# Nanobody mutations against WAPL

The target was the WAPL (Wings apart-like) protein from Andropogoneae.

Target sequence: MEAEEYGEMMESVDEVTFALDELRPAAQKRTRRASLLALRGICASAERRRVLRSQGLVQQIIDAILVLDIDDPPCAIAAGALLFVLASDVSTS

Starting nanobody and first template, numbered sequentially along the chain: EVQLVESGGGVVQPGGSLRLSCVASRILSEENIFAWYRQTPGNQRDWLATIIGPTITFYADSVKGRFTVSRDNAKNTVYLQMNSLRPEDTALYYCRDIITPYWGQGTLVTVSS

Computed backbone of the complex, before any changes:
């Protein structure tokens, strides 16, 4: 992994860690949409998903989403997309 | 959008079993994600179980081993099999397509001797 590529992947790890803190049940609901959208963007990349999985973060994302009581349609769509891609791993790439 | 109607609730003794049904208004696919929740008066809805496609399932710790979520796409139905029921399982039960965050009327389960 080239140095610039490694740095970009570690930034993704940091972004995921921050977003997970914002999804905890005690966190403010108003930041939830931004965190879910950020996670959806990061997790769209198969290479980023592979790195996150090696760091044990994929299961943490799944667990955080499963317990959310989402009554905002954009959040619900983002959460569903995340669950689908992370849990089923239908991306063969 | 998918509309879901819950049914199968009732009164049951502790240790008993019930199967809840959730009938969808249109054809279900492998990509749909469905979840079951329950709610007692004055409290938030608690997540119980999620099914993604025909085989991927997740359960809350409080029901793991006792509840089983499943689906029958030919009948456009999602099921929640509840075994070893306890008084604390008494609640109004809801199903939902996770991408359509609308709630139905629910089906009432009462576990009482």
């Amino acid at each position: 992994m080239e140095a610039e590529e490694y740095g970009e992947m570690m930034e993704s790890v940091d972004e995921v860690t921050f977003a997970l803190d914002e999804l905890r049940p005690a966190a403010q609901k108003r930041t939830r949409r931004a965190s879910l959208l950020a996670l959806r963007g990061i997790c769209a990349s198969a290479e980023r998903r592979r790195v996150l999985r090696s760091q044990g973060l994929v299961q943490q994302i799944i667990d955080a989403i499963l317990v959310l009581d989402i009554d905002d349609p954009p959040c619900a769509i983002a959460a569903g997309a995340l669950l689908f891609v992370l849990a089923s791993d239908v991306s063969t790439s | 959008e998918v509309q879901l109607v819950e049914s199968g609730g009732g009164v049951v003794q502790p240790g008993g079993s019930l199967r809840l049904s959730c009938v969808a208004s249109r054809i279900l696919s492998e990509e749909n994600i469905f979840a079951w929740y329950r709610q007692t008066p004055g409290n938030q809805r608690d997540w119980l179980a999620t099914i993604i496609g025909p085989t991927i399932t997740f359960y809350a710790d409080s029901v793991k081993g006792r509840f089983t979520v499943s689906r029958d796409n030919a009948k456009n139905t999602v099921y929640l099999q509840m075994n070893s029921l306890r008084p604390e399982d008494t609640a109004l039960y809801y199903c939902r397509d996770i991408i359509t965050p609308y709630w139905g009327q629910g089906t009432l389960v009462t576990v009482s001797s």

Nothing here was measured, and every structure and outcome is a computed prediction.

## 1. R96S and Y102W

Mutating the nanobody's CDR3 with R96S and Y102W made it rank far worse, so the template stayed. R96 had donated a hydrogen bond to the backbone of target I70, while Y102 had no consistent contact. The variant could not be placed reliably on WAPL. Serine is probably too short to reach that backbone, but the bulkier tryptophan may also have contributed.

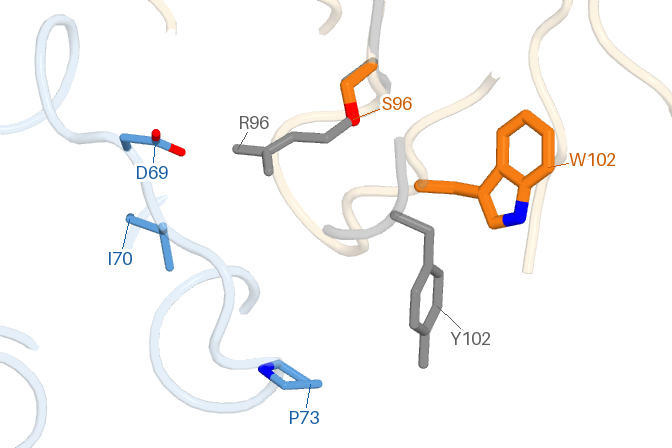
R96S and Y102W overlaid on the template's pose, with old side chains in gray, new ones in orange and target D69, I70 and P73 in blue. Dashes in these pictures mark polar contacts in a single prediction; the text follows the consensus of the predictions, so the two can differ.

## 2. E31G and P101I

The variant with E31G in CDR1 and P101I in CDR3 ranked better and became the template. E31 had rested against target F84, which glycine only grazed. P101 had lain against target D71, P73 and A76, whereas isoleucine met D71, D72 and P73.

Isoleucine may have fitted this loop and the start of the next helix more closely, and removing a charge beside a phenylalanine could also have helped. Neither mutation was tested alone.

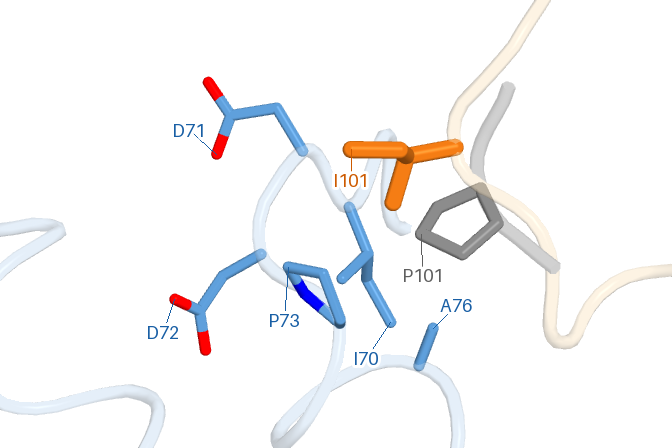
P101I beside target I70, D71, D72, P73 and A76.

## 3. E30W and I101R

Combining E30W in CDR1 with I101R in CDR3 ranked far worse, and both were dropped. E30 had only brushed target F84, while I101 had sat against target D71, D72 and P73. Arginine might seem a natural partner for those aspartates, yet no dependable complex emerged. The site may prefer a compact hydrocarbon, although the tryptophan could also have been responsible.

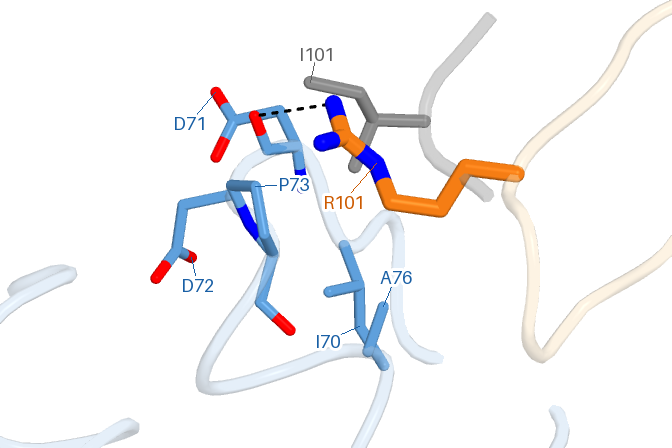
I101R with target I70, D71, D72, P73 and A76.

## 4. I56Y and I101R

I101R, this time paired with I56Y in CDR2, also ranked far worse and was discarded. I56 had leaned on the small target residues A87 and S91, and I101 on D71, D72 and P73. The variant's position on the target was uncertain. A second setback with arginine cast suspicion on it, but a tyrosine ring might equally have crowded the helix at A87.

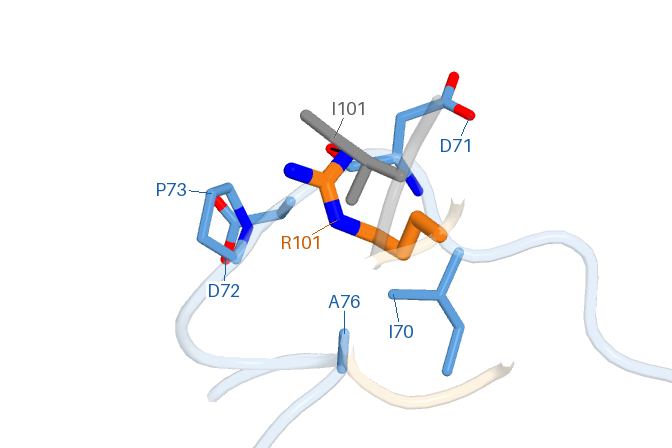
I101R shown against target I70, D71, D72, P73 and A76.

## 5. G31W and F58T

With G31W in CDR1 and F58T in CDR2, the nanobody ranked far worse than the template and had no trustworthy binding mode. G31 had made only slight contact with target F84, but F58 had spanned the hydrophobic patch of target I62, L66 and A87. A small, polar threonine would struggle to cover that surface. Tryptophan may also have been too large for position 31, and neither mutation was kept.

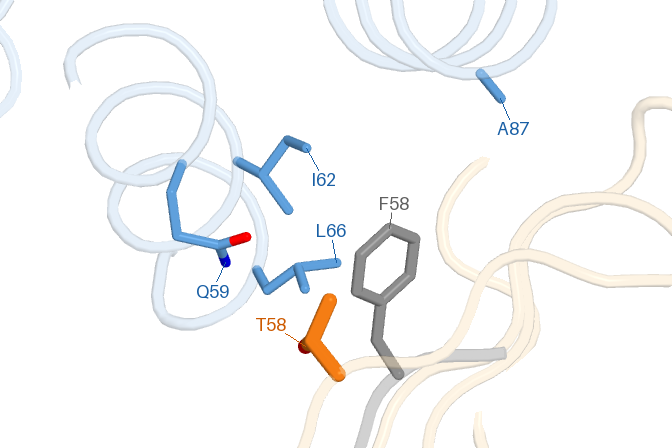
F58T near target Q59, I62, L66 and A87.

## 6. I33T and I101Y

I33T in CDR1 and I101Y in CDR3 together ranked far worse, leaving the template as it was. I33 had covered target G80 and F84, and I101 had met target D71, D72 and P73. The prediction found no convincing arrangement for the new pair. Threonine would bring a hydroxyl to a nonpolar surface, while tyrosine would need much more room than isoleucine. Either could have disturbed the fit.

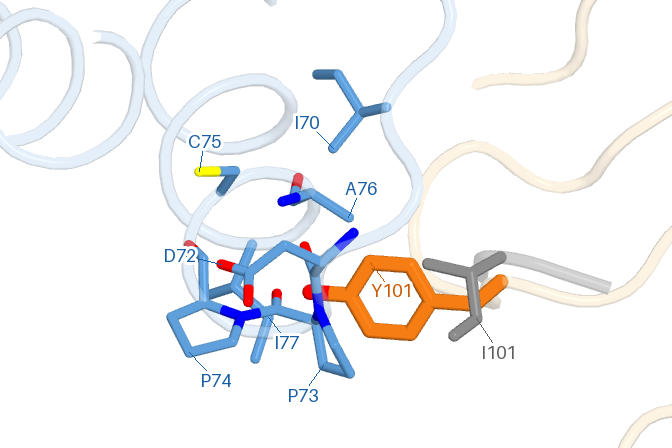
I101Y overlaid on the template's pose, with target I70, D72, P73, P74, C75, A76 and I77.

## 7. I52V

On its own, I52V in CDR2 ranked better and was carried forward. Isoleucine had contacted target L83 and F84. Valine kept both and added A87, and the nanobody's I33 picked up contact with target L83.

Valine is branched and hydrophobic like isoleucine, but one carbon smaller. That trim seems to have let the nanobody settle more snugly against the helix.

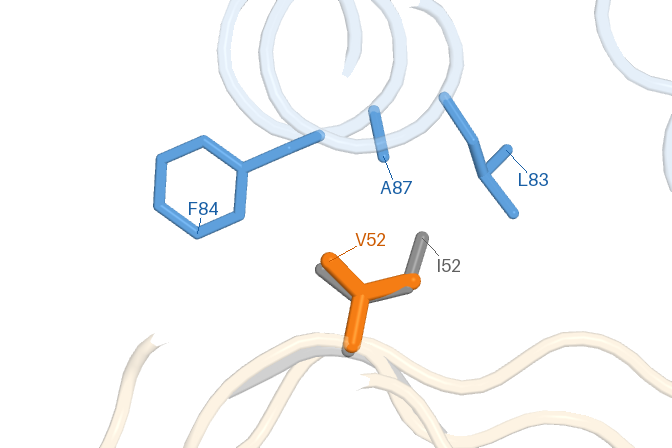
I52V facing target L83, F84 and A87.

## 8. I33L

The single CDR1 mutation I33L ranked far worse and was rejected. I33 had touched target G80, L83 and F84, but leucine kept only G80 and L83. Elsewhere, the nanobody's I56 lost target S91, and its R96 regained the hydrogen bond to the backbone of target I70.

Leucine and isoleucine have the same atoms and differ in where they branch. The result suggested that shape mattered here beyond hydrophobicity, and that the recovered hydrogen bond could not make up for a poorer fit at F84.

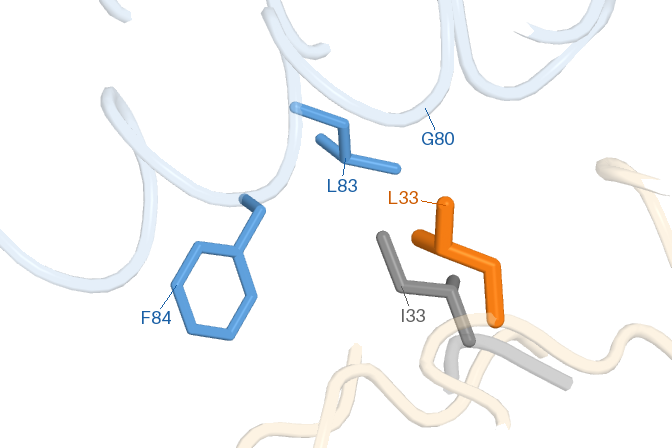
I33L alongside target G80, L83 and F84.

## 9. I98V and I99E

Two adjacent CDR3 mutations, I98V and I99E, produced a variant that ranked better and took over as the template. I98 had pressed on target G80, whereas valine lightly touched A76, G80 and L83. Position 99 shifted from target A76 to I77 and G80. The nanobody's V52 also lost contact with target L83.

The smaller valine may have eased the approach to the helix. Glutamate showed no salt bridge, but its methylene groups could lie along I77 with the charge toward water. The gain could not be assigned to either mutation individually.

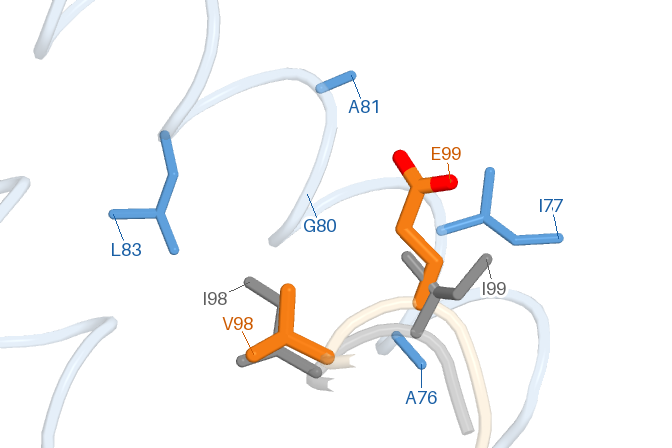
I99E and I98V with target A76, I77, G80, A81 and L83.

## 10. L28I and I56T

L28I in CDR1 plus I56T in CDR2 ranked about the same as the template and was not adopted. Neither residue at position 28 engaged WAPL consistently. I56 had rested on target A87 and S91, while threonine only skimmed A87. That lighter contact carried no evident cost, which suggested that position 56 contributed little, unless the two mutations offset each other.

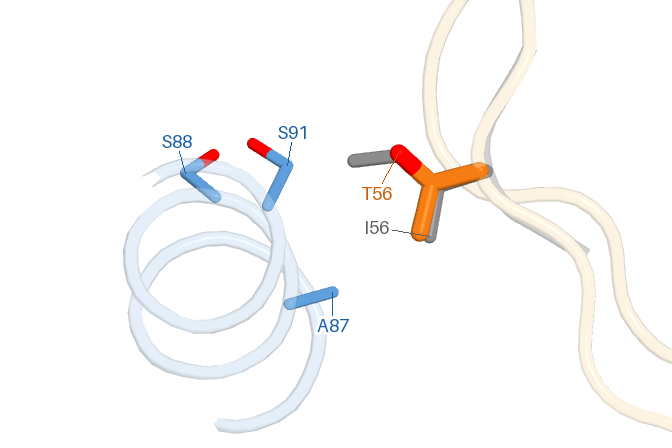
I56T next to target A87, S88 and S91.

## 11. L28I and T55D

When L28I came with T55D in CDR2, the variant ranked far worse and was set aside. Neither L28 nor T55 had held a stable contact with WAPL, so the contacts did not explain why the complex became uncertain. Since L28I had been tolerated in the previous variant, aspartate was the likelier cause, perhaps through its charge or an effect on the loop's shape.

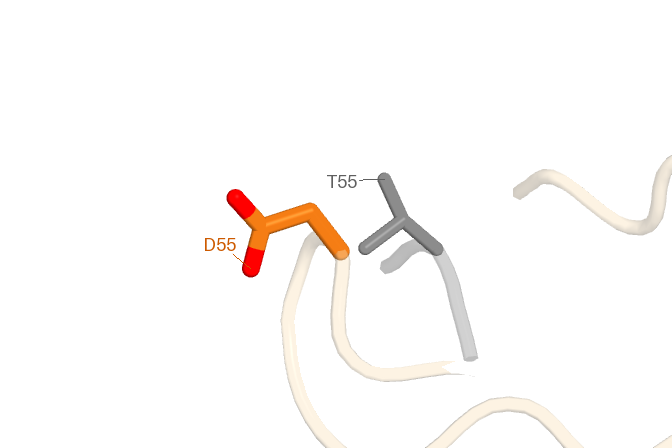
T55D, with no target residue close enough to draw.

## 12. I33M and F58V

The template survived I33M in CDR1 and F58V in CDR2, a pair that ranked far worse. I33 had covered target G80, L83 and F84, and F58 had covered target I62, L66 and A87. Although both replacements were hydrophobic, the variant could not be positioned with confidence. Methionine lacks isoleucine's compact branch and valine lacks phenylalanine's reach, so either patch may have been poorly filled.

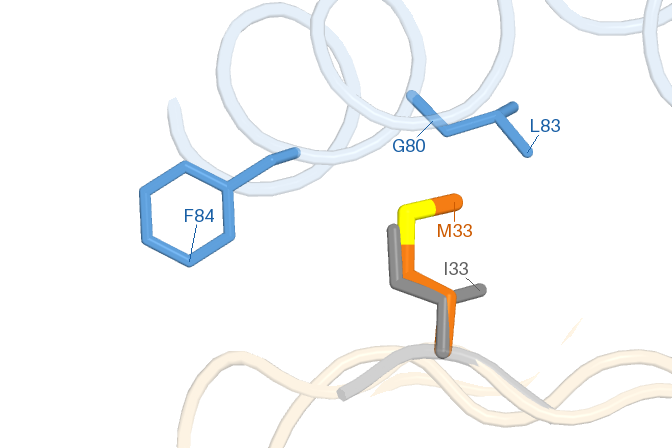
I33M overlaid on the template's pose, with target G80, L83 and F84.

## 13. E30D

E30D in CDR1 left the ranking essentially unchanged and was not retained. E30 had no lasting contact in this template, and aspartate made only glancing contact with target F84. Shortening the side chain while keeping its charge apparently mattered little at the fringe of the interface.

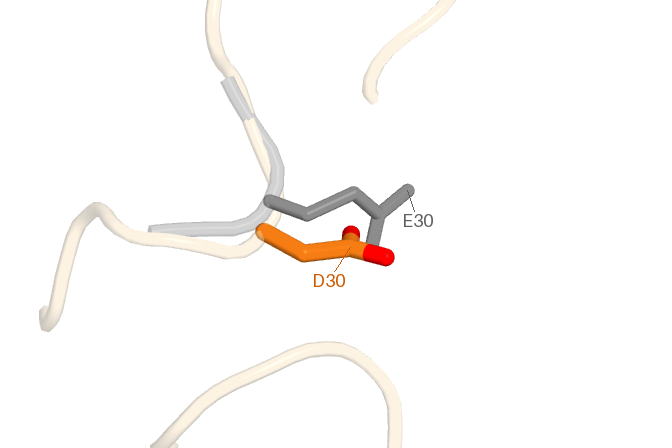
E30D, with no target residue near enough to be shown.

## 14. T50S and V98I

A variant carrying T50S in CDR2 and V98I in CDR3 ranked far worse, and the template stood. T50 had sat against target L66, while V98 had brushed target A76, G80 and L83. No reliable pose remained after the swap.

Serine lacks the threonine methyl group that may have supported the L66 contact. Isoleucine at 98 had been accommodated in earlier templates, which pointed toward T50S, though it might have fitted less well next to the nanobody's E99.

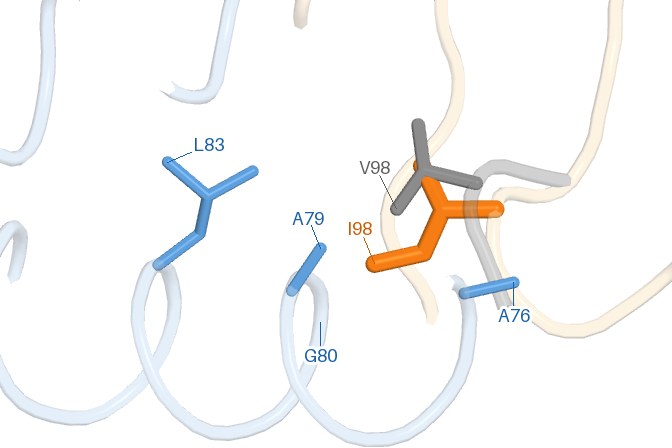
V98I overlaid on the template's pose, with target A76, A79, G80 and L83.

## 15. I56T

Tested alone, I56T ranked about level with the template, which was kept. As in variant 10, contact with target A87 and S91 dwindled to a light touch on A87. This supported the idea that position 56 could take a smaller, more polar side chain, and that L28I had been close to neutral.

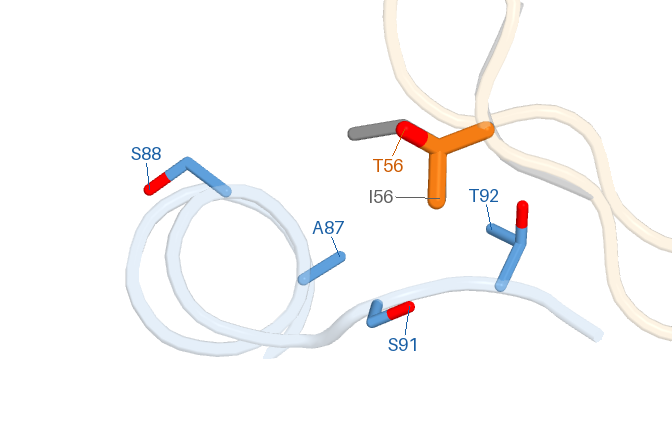
I56T beside target A87, S88, S91 and T92.

## 16. V52P

Introducing V52P into CDR2 made the nanobody rank far worse, so valine stayed. V52 had nestled against target F84 and A87, but the proline variant had no well-defined placement. Proline is similar in size, yet it restricts the backbone and removes an amide hydrogen. It probably distorted the stretch of CDR2 that faced the helix.

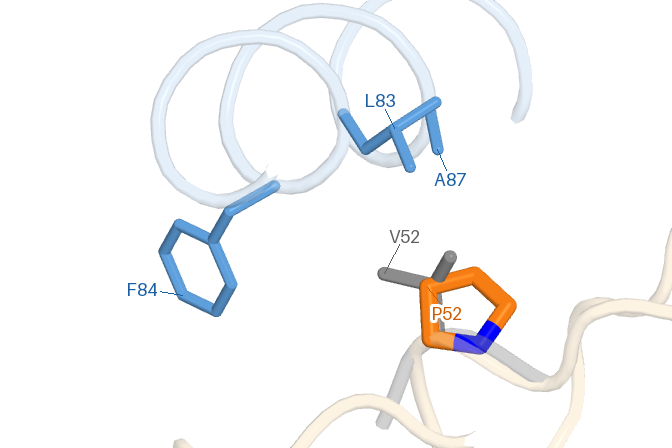
V52P overlaid on the template's pose, with target L83, F84 and A87.

## 17. T50Y and V98I

T50Y in CDR2 with V98I in CDR3 ranked far worse and was not carried forward. The contact of T50 with target L66, and the light ones of V98 with A76, G80 and L83, gave way to an unreliable model. Tyrosine may have been too large, just as serine may have been too small. Both variants included V98I, however, so a narrow size preference at position 50 remained unproven.

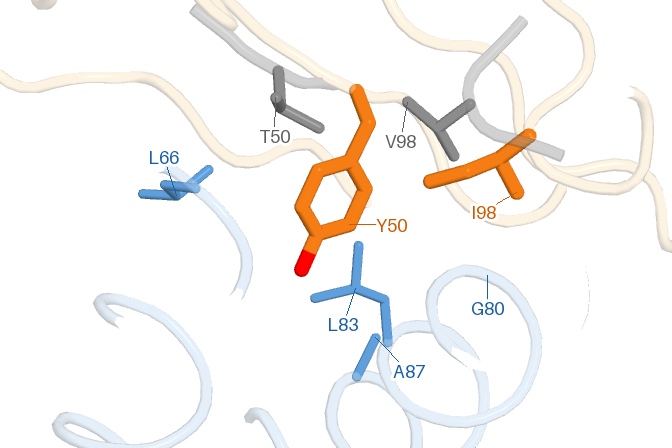
T50Y and V98I among target L66, G80, L83 and A87.

## What the predictions favor against WAPL

The best design was variant 9, which carried E31G, I52V, I98V, I99E and P101I. It ranked far better than the starting nanobody, and its predicted interface was moderately confident.

Final sequence: EVQLVESGGGVVQPGGSLRLSCVASRILSEGNIFAWYRQTPGNQRDWLATIVGPTITFYADSVKGRFTVSRDNAKNTVYLQMNSLRPEDTALYYCRDVETIYWGQGTLVTVSS

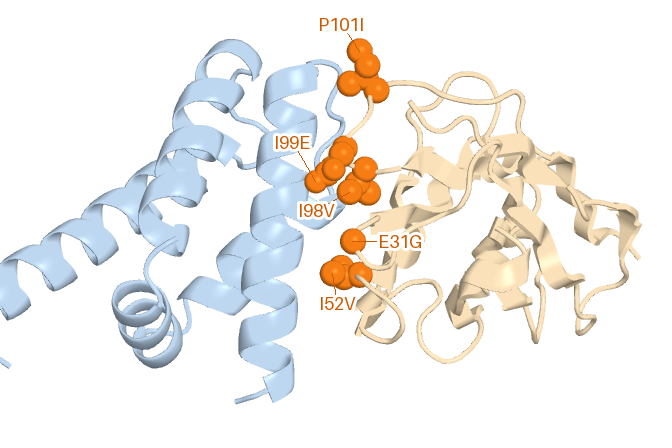
The final complex, with the target in pale blue, the nanobody in pale orange and side chains that differ from the start as orange spheres.

The predictions favored closely fitted, mostly nonpolar contacts along the target's helices. The clearest preferences were for compact, branched side chains: isoleucine at nanobody position 33, over target G80, L83 and F84, and valine at 52, against F84 and A87.

Around target L66, the best design kept an aromatic F58 that also reached I62 and A87, a small T50, and the framework residue W47, which also met V67 and was never mutated. In CDR3, it placed a small V98 by the helix, E99 along target I77 and G80, and I101 against target D71, D72 and P73. Support for these residues, and for G31, came only from paired mutations. Nanobody positions 28, 30 and 56 tolerated modest substitutions.

The clearest things to avoid were leucine at 33 and proline at 52. Paired mutations also argued, less firmly, against shrinking F58, resizing T50, replacing R96 with serine, putting aspartate at 55, or putting arginine or tyrosine at 101. Every variant that introduced a large aromatic residue ranked far worse, so the predictions favored small adjustments of shape over added bulk.